Client: A protein surface that mixes oily and charged side chains poses a chemical problem: how does a binder cover the oily parts without stranding charges away from water? My target is a GntR family transcriptional regulator from Alphaproteobacteria, and my binder is a nanobody.

The target sequence is: MVLIEPLEKKDIDLRLPVAPQIYDIVRQQIIRNELTPGSRISEAELASGFNVSRQPVREAFIKLTNDGLLYVLPNRGSFVRKISINAVLDARFVREAIEADIVKLLAADHDAALDRELNSQIKHQTKAVRADDPDAFIHLDELFHQTLAEAAQKSGAWAVVQSQKAQMDRVRYLSLIELDTSSLLEQHQAIVTAIATNDAAAAEAAMRSHLRKIIIDLPAIAQVKPELFEPGDG

The starting nanobody is: QVQLQESGGGLVQPGGSLRLSCAASGSIFDIDIMGWYRQAPGKQRELVAAIEGTDLADYADSVKGRFTISRDNAKNTVYLQMNSLKPEDTAVYYCTAFIFSEAPAYWGQGTQVTVSS

Computed backbone of the complex, before any changes:
């Protein structure tokens, strides 16, 4: 059991629903490989550590399990799942189908305030890359994609994307710490530029290319960190 | 087991061109990603170019505009056209093949590229 220290430093705002907050905290720890594959996570210990009842913790674990981030062994507990290449491929399929259409809509019609917001986000992402801060970058990446979905008034579709995105973000985080990912800012910039110039075909192509390129890093990551991946998961 | 056979390396003058090829054999699955990495003495192995399918390519910044990756899926062969070669391109170039259902990746033995006047 290795979860206690990070959770003791996290604030739960009891004025807000507790289960989503626990879900987000544990999800981020899994993405950042702070909770590594095979780690056992105890509902009782989490509930004690946050000083909350077990019900919201169980709700969070059910959602994490449904997202493919945890698995349950009867009479042994809940465990962090290895990265499944099939789950990453499914996430890419879902994200591409939804997010490419989102940017097409925005390129066809959007508020000029969106262009200013996206340019500001690119500046923040640039600072995170220059500071070699993968934790900040992963957060800013999620904000970028969420901003696009919300601007297109597709928050329900974002919920579907978010449930899948963690699988790809586990790979992205490893790429940020193990490889040179300097082209990532260019990929985000291409999307922003296509939206700003009202070029729907370019926006679609840029988003599809961006989402597809995350997988190309897999051979190098699998060489360095093979133990993090599920074997032969056809 | 997938077997990778590189060819086309050698000695070339700065500004010259080489074309590397890598043929894959022994796979019962389609190969999802093929690519080229390089390693100079005392340096880490780095991506040069990779391609998913026949048209989704990615390149290292240092080679963009000079190198072109292409792939013939019928022959399970990937190519790297290297133009305007520089001394900094001197390295052992490794072919890789990745099948999504089979991790880790497959790697060739490497082929030496030397750019020297």
């Amino acid at each position: 059991m290795v979860l206690i220290e990070p959770l003791e430093k996290k604030d739960i705002d009891l004025r807000l629903p507790v289960a989503p907050q626990i879900y987000d905290i544990v999800r981020q720890q899994i993405i950042r490989n702070e909770l590594t594959p095979g780690s056992r996570i105890s509902e009782a210990e989490l509930a004690s550590g946050f000083n909350v009842s077990r019900q919201p913790v169980r709700e969070a674990f059910i959602k994490l399990t449904n997202d493919g981030l945890l698995y349950v062994l009867p009479n042994r507990g809940s465990f962090v799942r290895k990265i499944s290449i099939n789950a990453v491929l499914d996430a890419r399929f879902v994200r591409e189908a939804i997010e490419a259409d989102i940017v097409k809509l925005l390129a066809a019609d959007h508020d000029a305030a969106l262009d200013r917001e996206l340019n500001s986000q690119i500046k923040h992402q640039t600072k995170a890359v220059r500071a070699d801060d993968p934790d900040a970058f992963i957060h800013l990446d999620e904000l970028f994609h969420q901003t696009l979905a919300e601007a297109a008034q597709k928050s329900g579709a974002w919920a579907v994307v978010q449930s899948q995105k963690a699988q790809m973000d586990r790979v992205r985080y490893l790429s940020l710490i193990e490889l040179d990912t300097s082209s990532l800012l260019e990929q985000h910039q291409a999307i922003v530029t296509a939206i700003a110039t009202n070029d729907a075909a370019a926006a679609e192509a840029a988003m599809r290319s961006h989402l597809r390129k995350i997988i190309i890093d897999l051979p190098a990551i699998a060489q360095v960190k093979p133990e993090l991946f599920e074997p032969g998961d056809g | 087991q997938v077997q990778l056979q590189e060819s086309g390396g050698g000695l070339v003058q700065p500004g010259g061109s080489l074309r590397l090829s890598c043929a894959a054999s022994g796979s019962i699955f389609d190969i999802d990603i093929m690519g080229w990495y390089r390693q100079a003495p005392g340096k880490q192995r780095e991506l040069v170019a990779a391609i998913e399918g026949t048209d989704l390519a990615d390149y290292a910044d240092s080679v963009k505009g000079r190198f072109t990756i292409s792939r013939d899926n019928a022959k399970n062969t990937v190519y790297l056209q290297m133009n305007s070669l520089k001394p900094e391109d001197t390295a052992v170039y490794y072919c890789t093949a990745f099948i999504f259902s089979e991790a880790p990746a497959y790697w060739g033995q490497g082929t030496q590229v030397t750019v020297s006047s």

Consultant: Every structure here, and every verdict on binding, is computed rather than measured. Each trial is compared with the best design so far, the parent sequence. Residues are numbered sequentially along each chain, without antibody conventions. The starting nanobody has no reliably modelled position on the target.

Client: Does T54D, in the binder's CDR2 loop, reduce binding to the target?

Consultant: No, predicted binding holds about level. The change adds a negative charge, but neither version settles into a clear arrangement, so there are no contacts to interpret. The parent sequence stays.

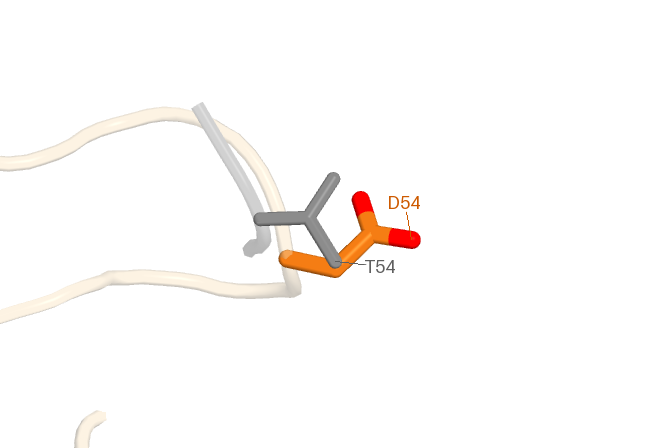
T54D is shown with the old side chain gray and the new one orange; target residues, blue in close-ups, are too distant to be drawn here. These views use one predicted model apiece and draw its polar contacts as dashes; the text counts only contacts that most of the models share.

Client: What are F98V and A105W, both in CDR3, likely to do to binding?

Consultant: Likely diminish it. One site loses an aromatic ring while the other gains a very large one. Without a dependable complex before or after, I can't assign the loss to either, and both are dropped.

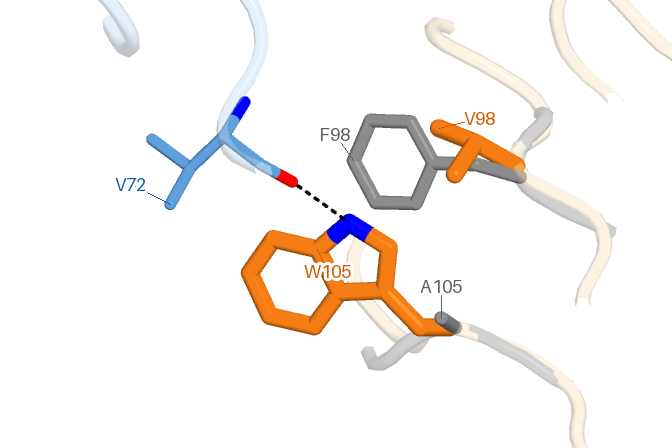
F98V and A105W are shown with target V72, the old binder laid onto the new pose.

Client: Do F100T and A105I, also in CDR3, leave affinity intact?

Consultant: No, predicted affinity drops. A ring gives way to a small polar side chain, and alanine to a branched oily one. The binder's placement remains uncertain, so contacts offer no explanation. Neither change is kept.

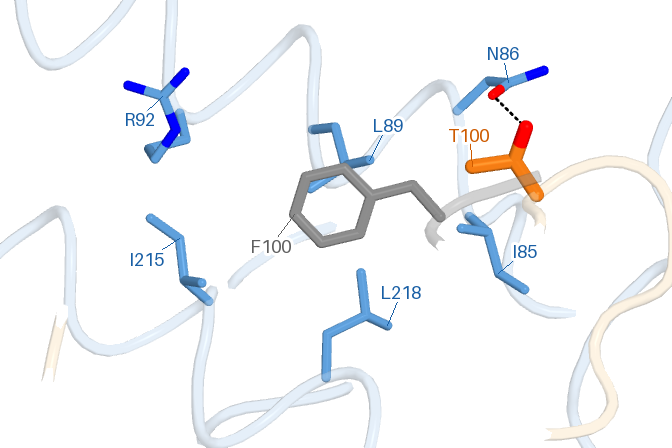
F100T is shown with target I85, N86, L89, R92, I215 and L218.

Client: Will A105L alone let the binder engage the target more strongly?

Consultant: Yes, more strongly in the prediction. A credible complex now emerges, with binder L105 resting against Q223 on a target helix. Leucine reaches farther than alanine and plausibly covers the nonpolar stretch of that glutamine's side chain. A105L enters the parent sequence.

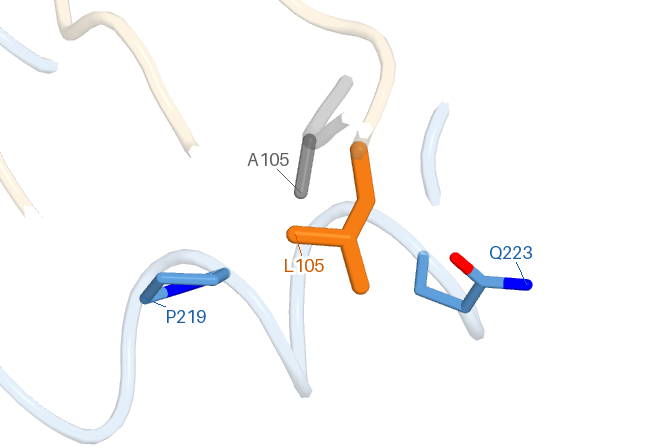
A105L is shown with target P219 and Q223.

Client: Tell me whether binding rises after D58E in CDR2.

Consultant: No, it is predicted to fall. Binder D58 forms a salt bridge with target K213 while lying near the like-charged target D217. Glutamate preserves the charge, yet the complex loses its definition. Its extra carbon may put that charge in a poorer spot between those neighbours. D58 stays.

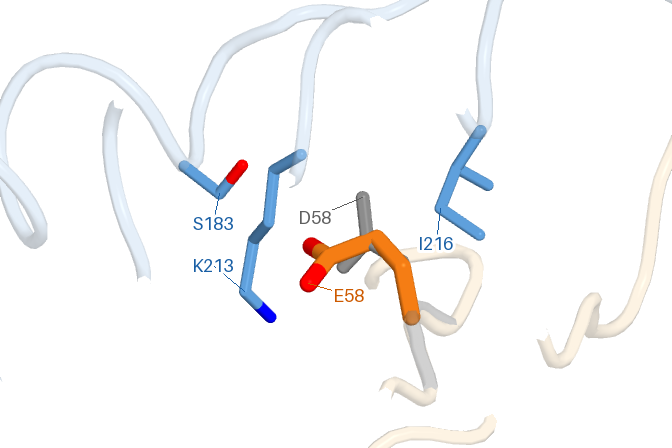
D58E is laid onto the earlier design's pose, beside target S183, K213 and I216.

Client: Does the variant with I51F and L56Y, both in CDR2, bind the target more tightly than the parent sequence?

Consultant: No, computed binding is far weaker. In the parent sequence, binder I51 only grazes target I216, while binder L56 lies against target R212 and I216. With both aromatics, no trustworthy placement remains. Added bulk may distort the loop, but either change could be responsible, and both are discarded.

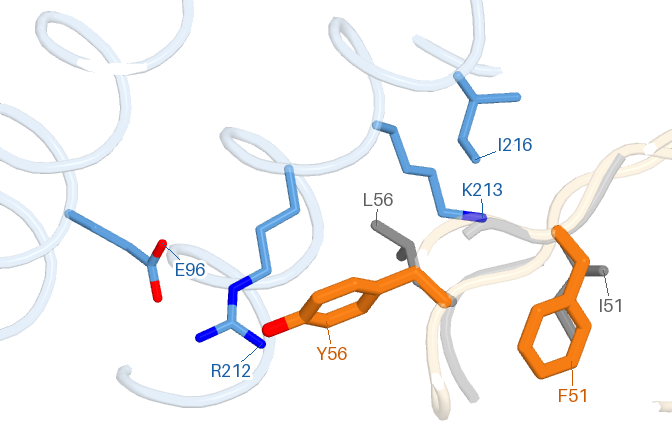
L56Y and I51F are laid onto the earlier design's pose, with target E96, R212, K213 and I216.

Client: Do A57V in CDR2 and F100S in CDR3 reduce binding?

Consultant: Yes, they reduce predicted binding. The backbone of binder A57 hydrogen-bonds to target K213, and binder F100 nestles among target I85, L89 and I215. The variant has no settled position. Small, polar serine seems ill suited to that oily patch, though valine may contribute too. Neither is retained.

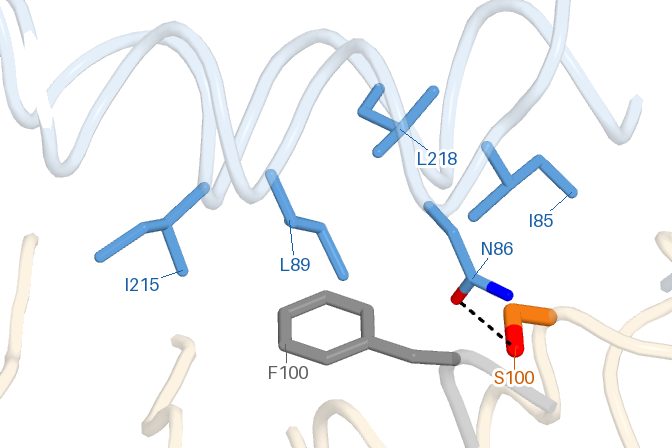
F100S is shown with target I85, N86, L89, I215 and L218.

Client: What are L56V and L105I likely to do to binding?

Consultant: Likely weaken it. Binder L56 meets target R212 and I216, and binder L105 meets target Q223, but the variant can't be placed reliably. Both replacements branch close to the backbone, so reach and shape may matter as well as oiliness. Their effects aren't separated, and both leucines stay.

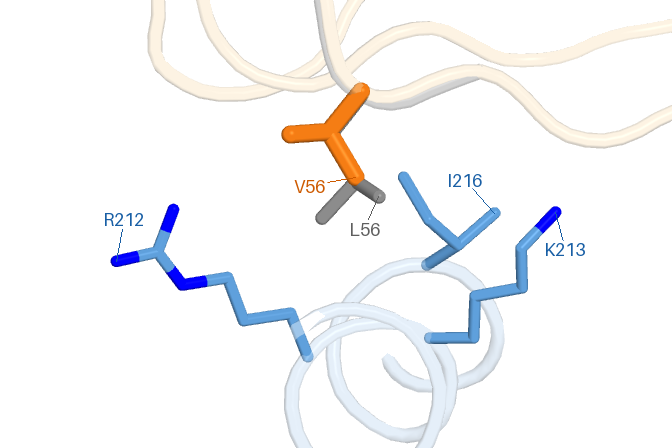
L56V is laid onto the earlier design's pose, near target R212, K213 and I216.

Client: Does D55G in CDR2 leave affinity intact?

Consultant: Predicted affinity actually increases. Neither residue makes lasting contact with the target, and binder I33 even loses its contact with target I215, so contacts don't explain the gain. Glycine might ease a turn in the loop, or shedding the charge might help. D55G is carried forward.

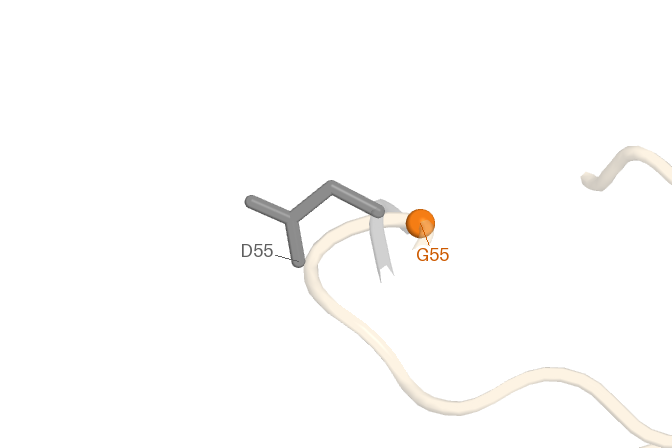
D55G is shown with no target residue near enough to draw.

Client: Will E52L in CDR2 let the binder engage the target more strongly?

Consultant: No, far less strongly, according to the prediction. Binder E52 leans on target I216, which looks like a natural partner for leucine, yet the variant loses any clear docking position. The old contact doesn't account for so large a loss. The parent sequence is unchanged.

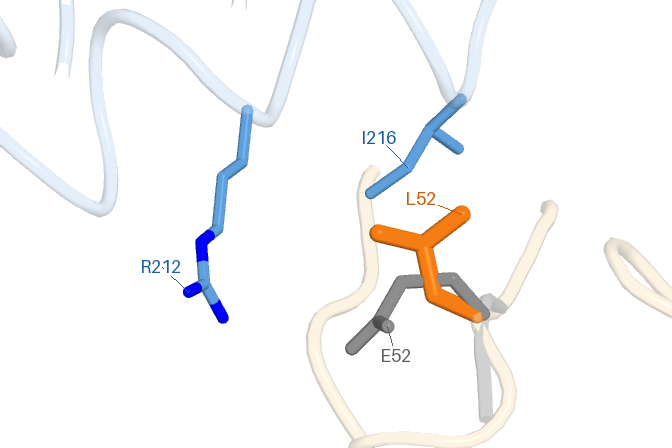
E52L is laid onto the earlier design's pose, next to target R212 and I216.

Client: Can you determine whether binding rises after F100Y?

Consultant: Modelled binding falls. Tyrosine still touches target I85 and L89 but gives up target I215. The binder shifts: its E52 moves from target I216 to I215, its L56 leaves target I216, and its D61 draws away from target D180. The added hydroxyl probably fits poorly in this nonpolar patch, so F100 stays.

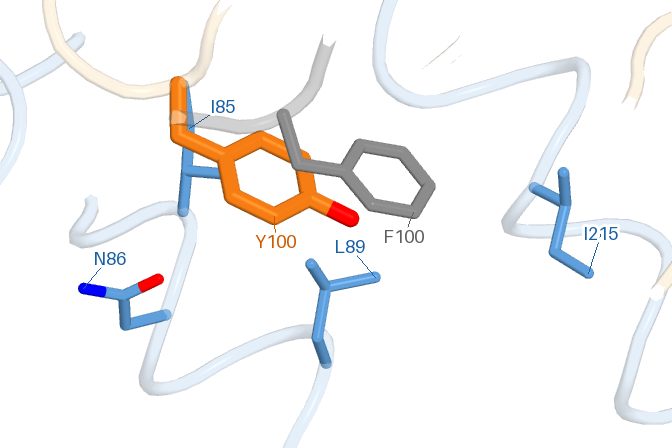
F100Y is shown with target I85, N86, L89 and I215.

Client: With L56F in CDR2 and E102Q in CDR3, does the nanobody bind more tightly than the parent sequence?

Consultant: No, predicted binding is essentially unchanged. Binder F56 covers target S209, R212, K213 and I216, as leucine does, while binder position 102 has no stable partner either way. Binder I33, A50 and F98 pick up target I215, I216 and A222 respectively. Binder E52 leaves target I216, and binder D58 moves clear of target D217. This reshuffling brings no clear benefit, so the pair is set aside.

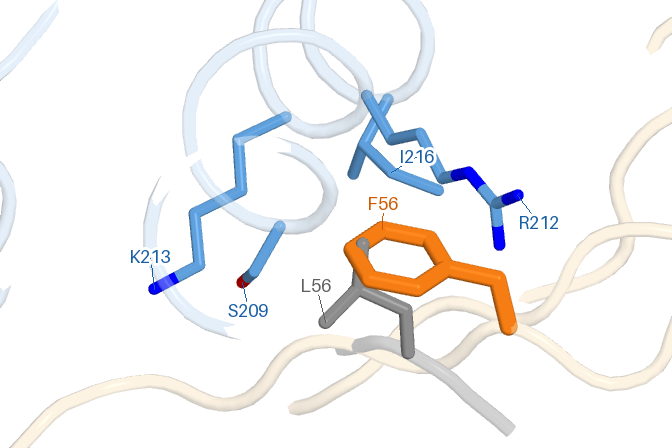
L56F is shown with target S209, R212, K213 and I216.

Client: Does L56F reduce binding when paired with P104K in CDR3?

Consultant: No, the pair increases predicted binding. Binder F56 again keeps leucine's partners, and neither proline nor lysine at binder position 104 holds on to the target. The binder shifts, bringing its I33 onto target I215 and its A50 onto target I216, which its E52 leaves. Binder D58 escapes target D217, while binder D61 trades one acidic neighbour, target D180, for another, E186.

The contrast with the previous trial suggests that the partner change matters. Replacing proline may free CDR3, or the positive charge may help indirectly, but P104K is never tried alone. Both changes join the parent sequence.

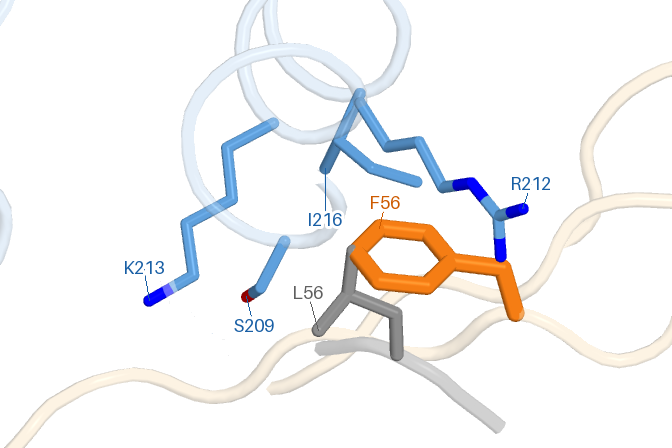
L56F is shown among target S209, R212, K213 and I216.

Client: What are E52L and T54D together likely to do to binding now?

Consultant: Likely enhance it. Binder E52 merely brushes target R92, R212, I215 and I216, whereas L52 sits against I215 and I216, oily surface on oily surface. Binder T54 has no regular partner, but D54 forms a salt bridge with target R212.

Alone in earlier parent sequences, E52L fares far worse and T54D makes little difference. Perhaps the loop needs an acid nearby, and D54 frees position 52 to be hydrophobic. The intervening shift of the binder could also explain it. Both changes are kept.

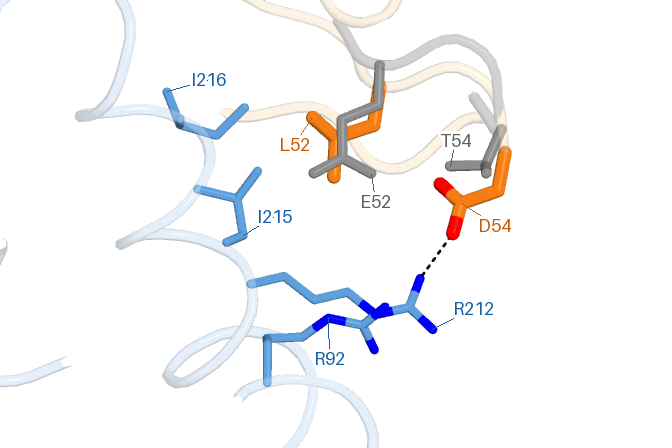
E52L and T54D are shown with target R92, R212, I215 and I216.

Client: Do I33V in CDR1 and F56Y leave affinity intact?

Consultant: No, computed affinity drops. The shorter binder V33 keeps target P219 but loses I215. Binder Y56 gains a hydrogen bond to the backbone of target S209 and stays against R212 and I216, but loses K213. Elsewhere, the backbone hydrogen bond between binder F100 and target G232 disappears, and binder K64 moves away from the like-charged target K213. The lost contacts may outweigh the gains, though neither change can be singled out. Both are dropped.

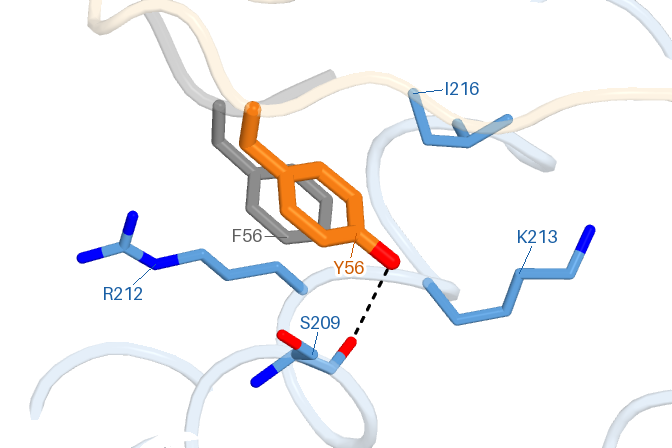
F56Y is shown with target S209, R212, K213 and I216.

Client: Will F56W let the binder engage the target more strongly?

Consultant: No, it is expected to engage about as strongly. Tryptophan stays against target S209 and R212 but lets go of K213 and I216. Its broader ring may compensate by covering more of what it still touches. The parent sequence keeps F56.

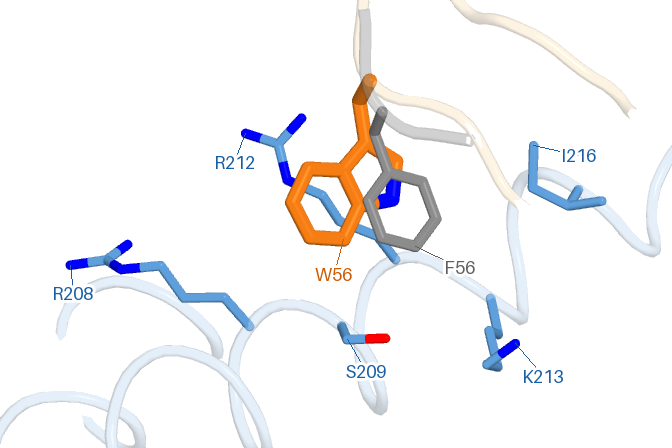
F56W is shown with target R208, S209, R212, K213 and I216.

Client: Which design comes out best overall?

Consultant: The one carrying E52L, T54D, D55G, L56F, P104K and A105L. Its predicted binding is far better than the starting nanobody's, and its modelled interface is well defined.

Its sequence is: QVQLQESGGGLVQPGGSLRLSCAASGSIFDIDIMGWYRQAPGKQRELVAAILGDGFADYADSVKGRFTISRDNAKNTVYLQMNSLKPEDTAVYYCTAFIFSEAKLYWGQGTQVTVSS

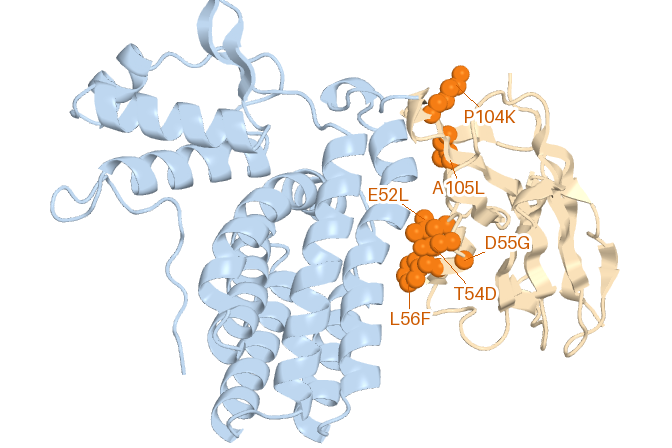
The whole final complex is shown with the target pale blue, the binder pale orange and the side chains that differ from the start as orange spheres.

Client: So what does this target want from a binder?

Consultant: The predictions favor nonpolar cover for its helices, flanked by matched charges. Binder F100 supplies a plain aromatic ring for target I85, L89 and I215. Binder I33, A50 and L52 cover the patch formed by target I215, I216 and P219, and binder F98, L105 and W107 extend that cover across target L218, P219, A222 and Q223. Binder position 56 suits a sizeable hydrophobic side chain beside target R212, with phenylalanine and tryptophan about equal.

For charge, the favored design pairs binder D54 with target R212, binder D58 with target K213, and binder framework K64 with target E186. Glycine is preferred to aspartate at binder position 55, despite lacking a steady contact.

In the binder, the predictions argue against a hydroxyl on the ring at 100, a longer acid at 58, and leucine at 52 without the changes that accompany it here. Small polar residues at 100, valine at 33 or 98, and valine or tyrosine at 56 also look unfavorable, though that evidence comes only from paired changes.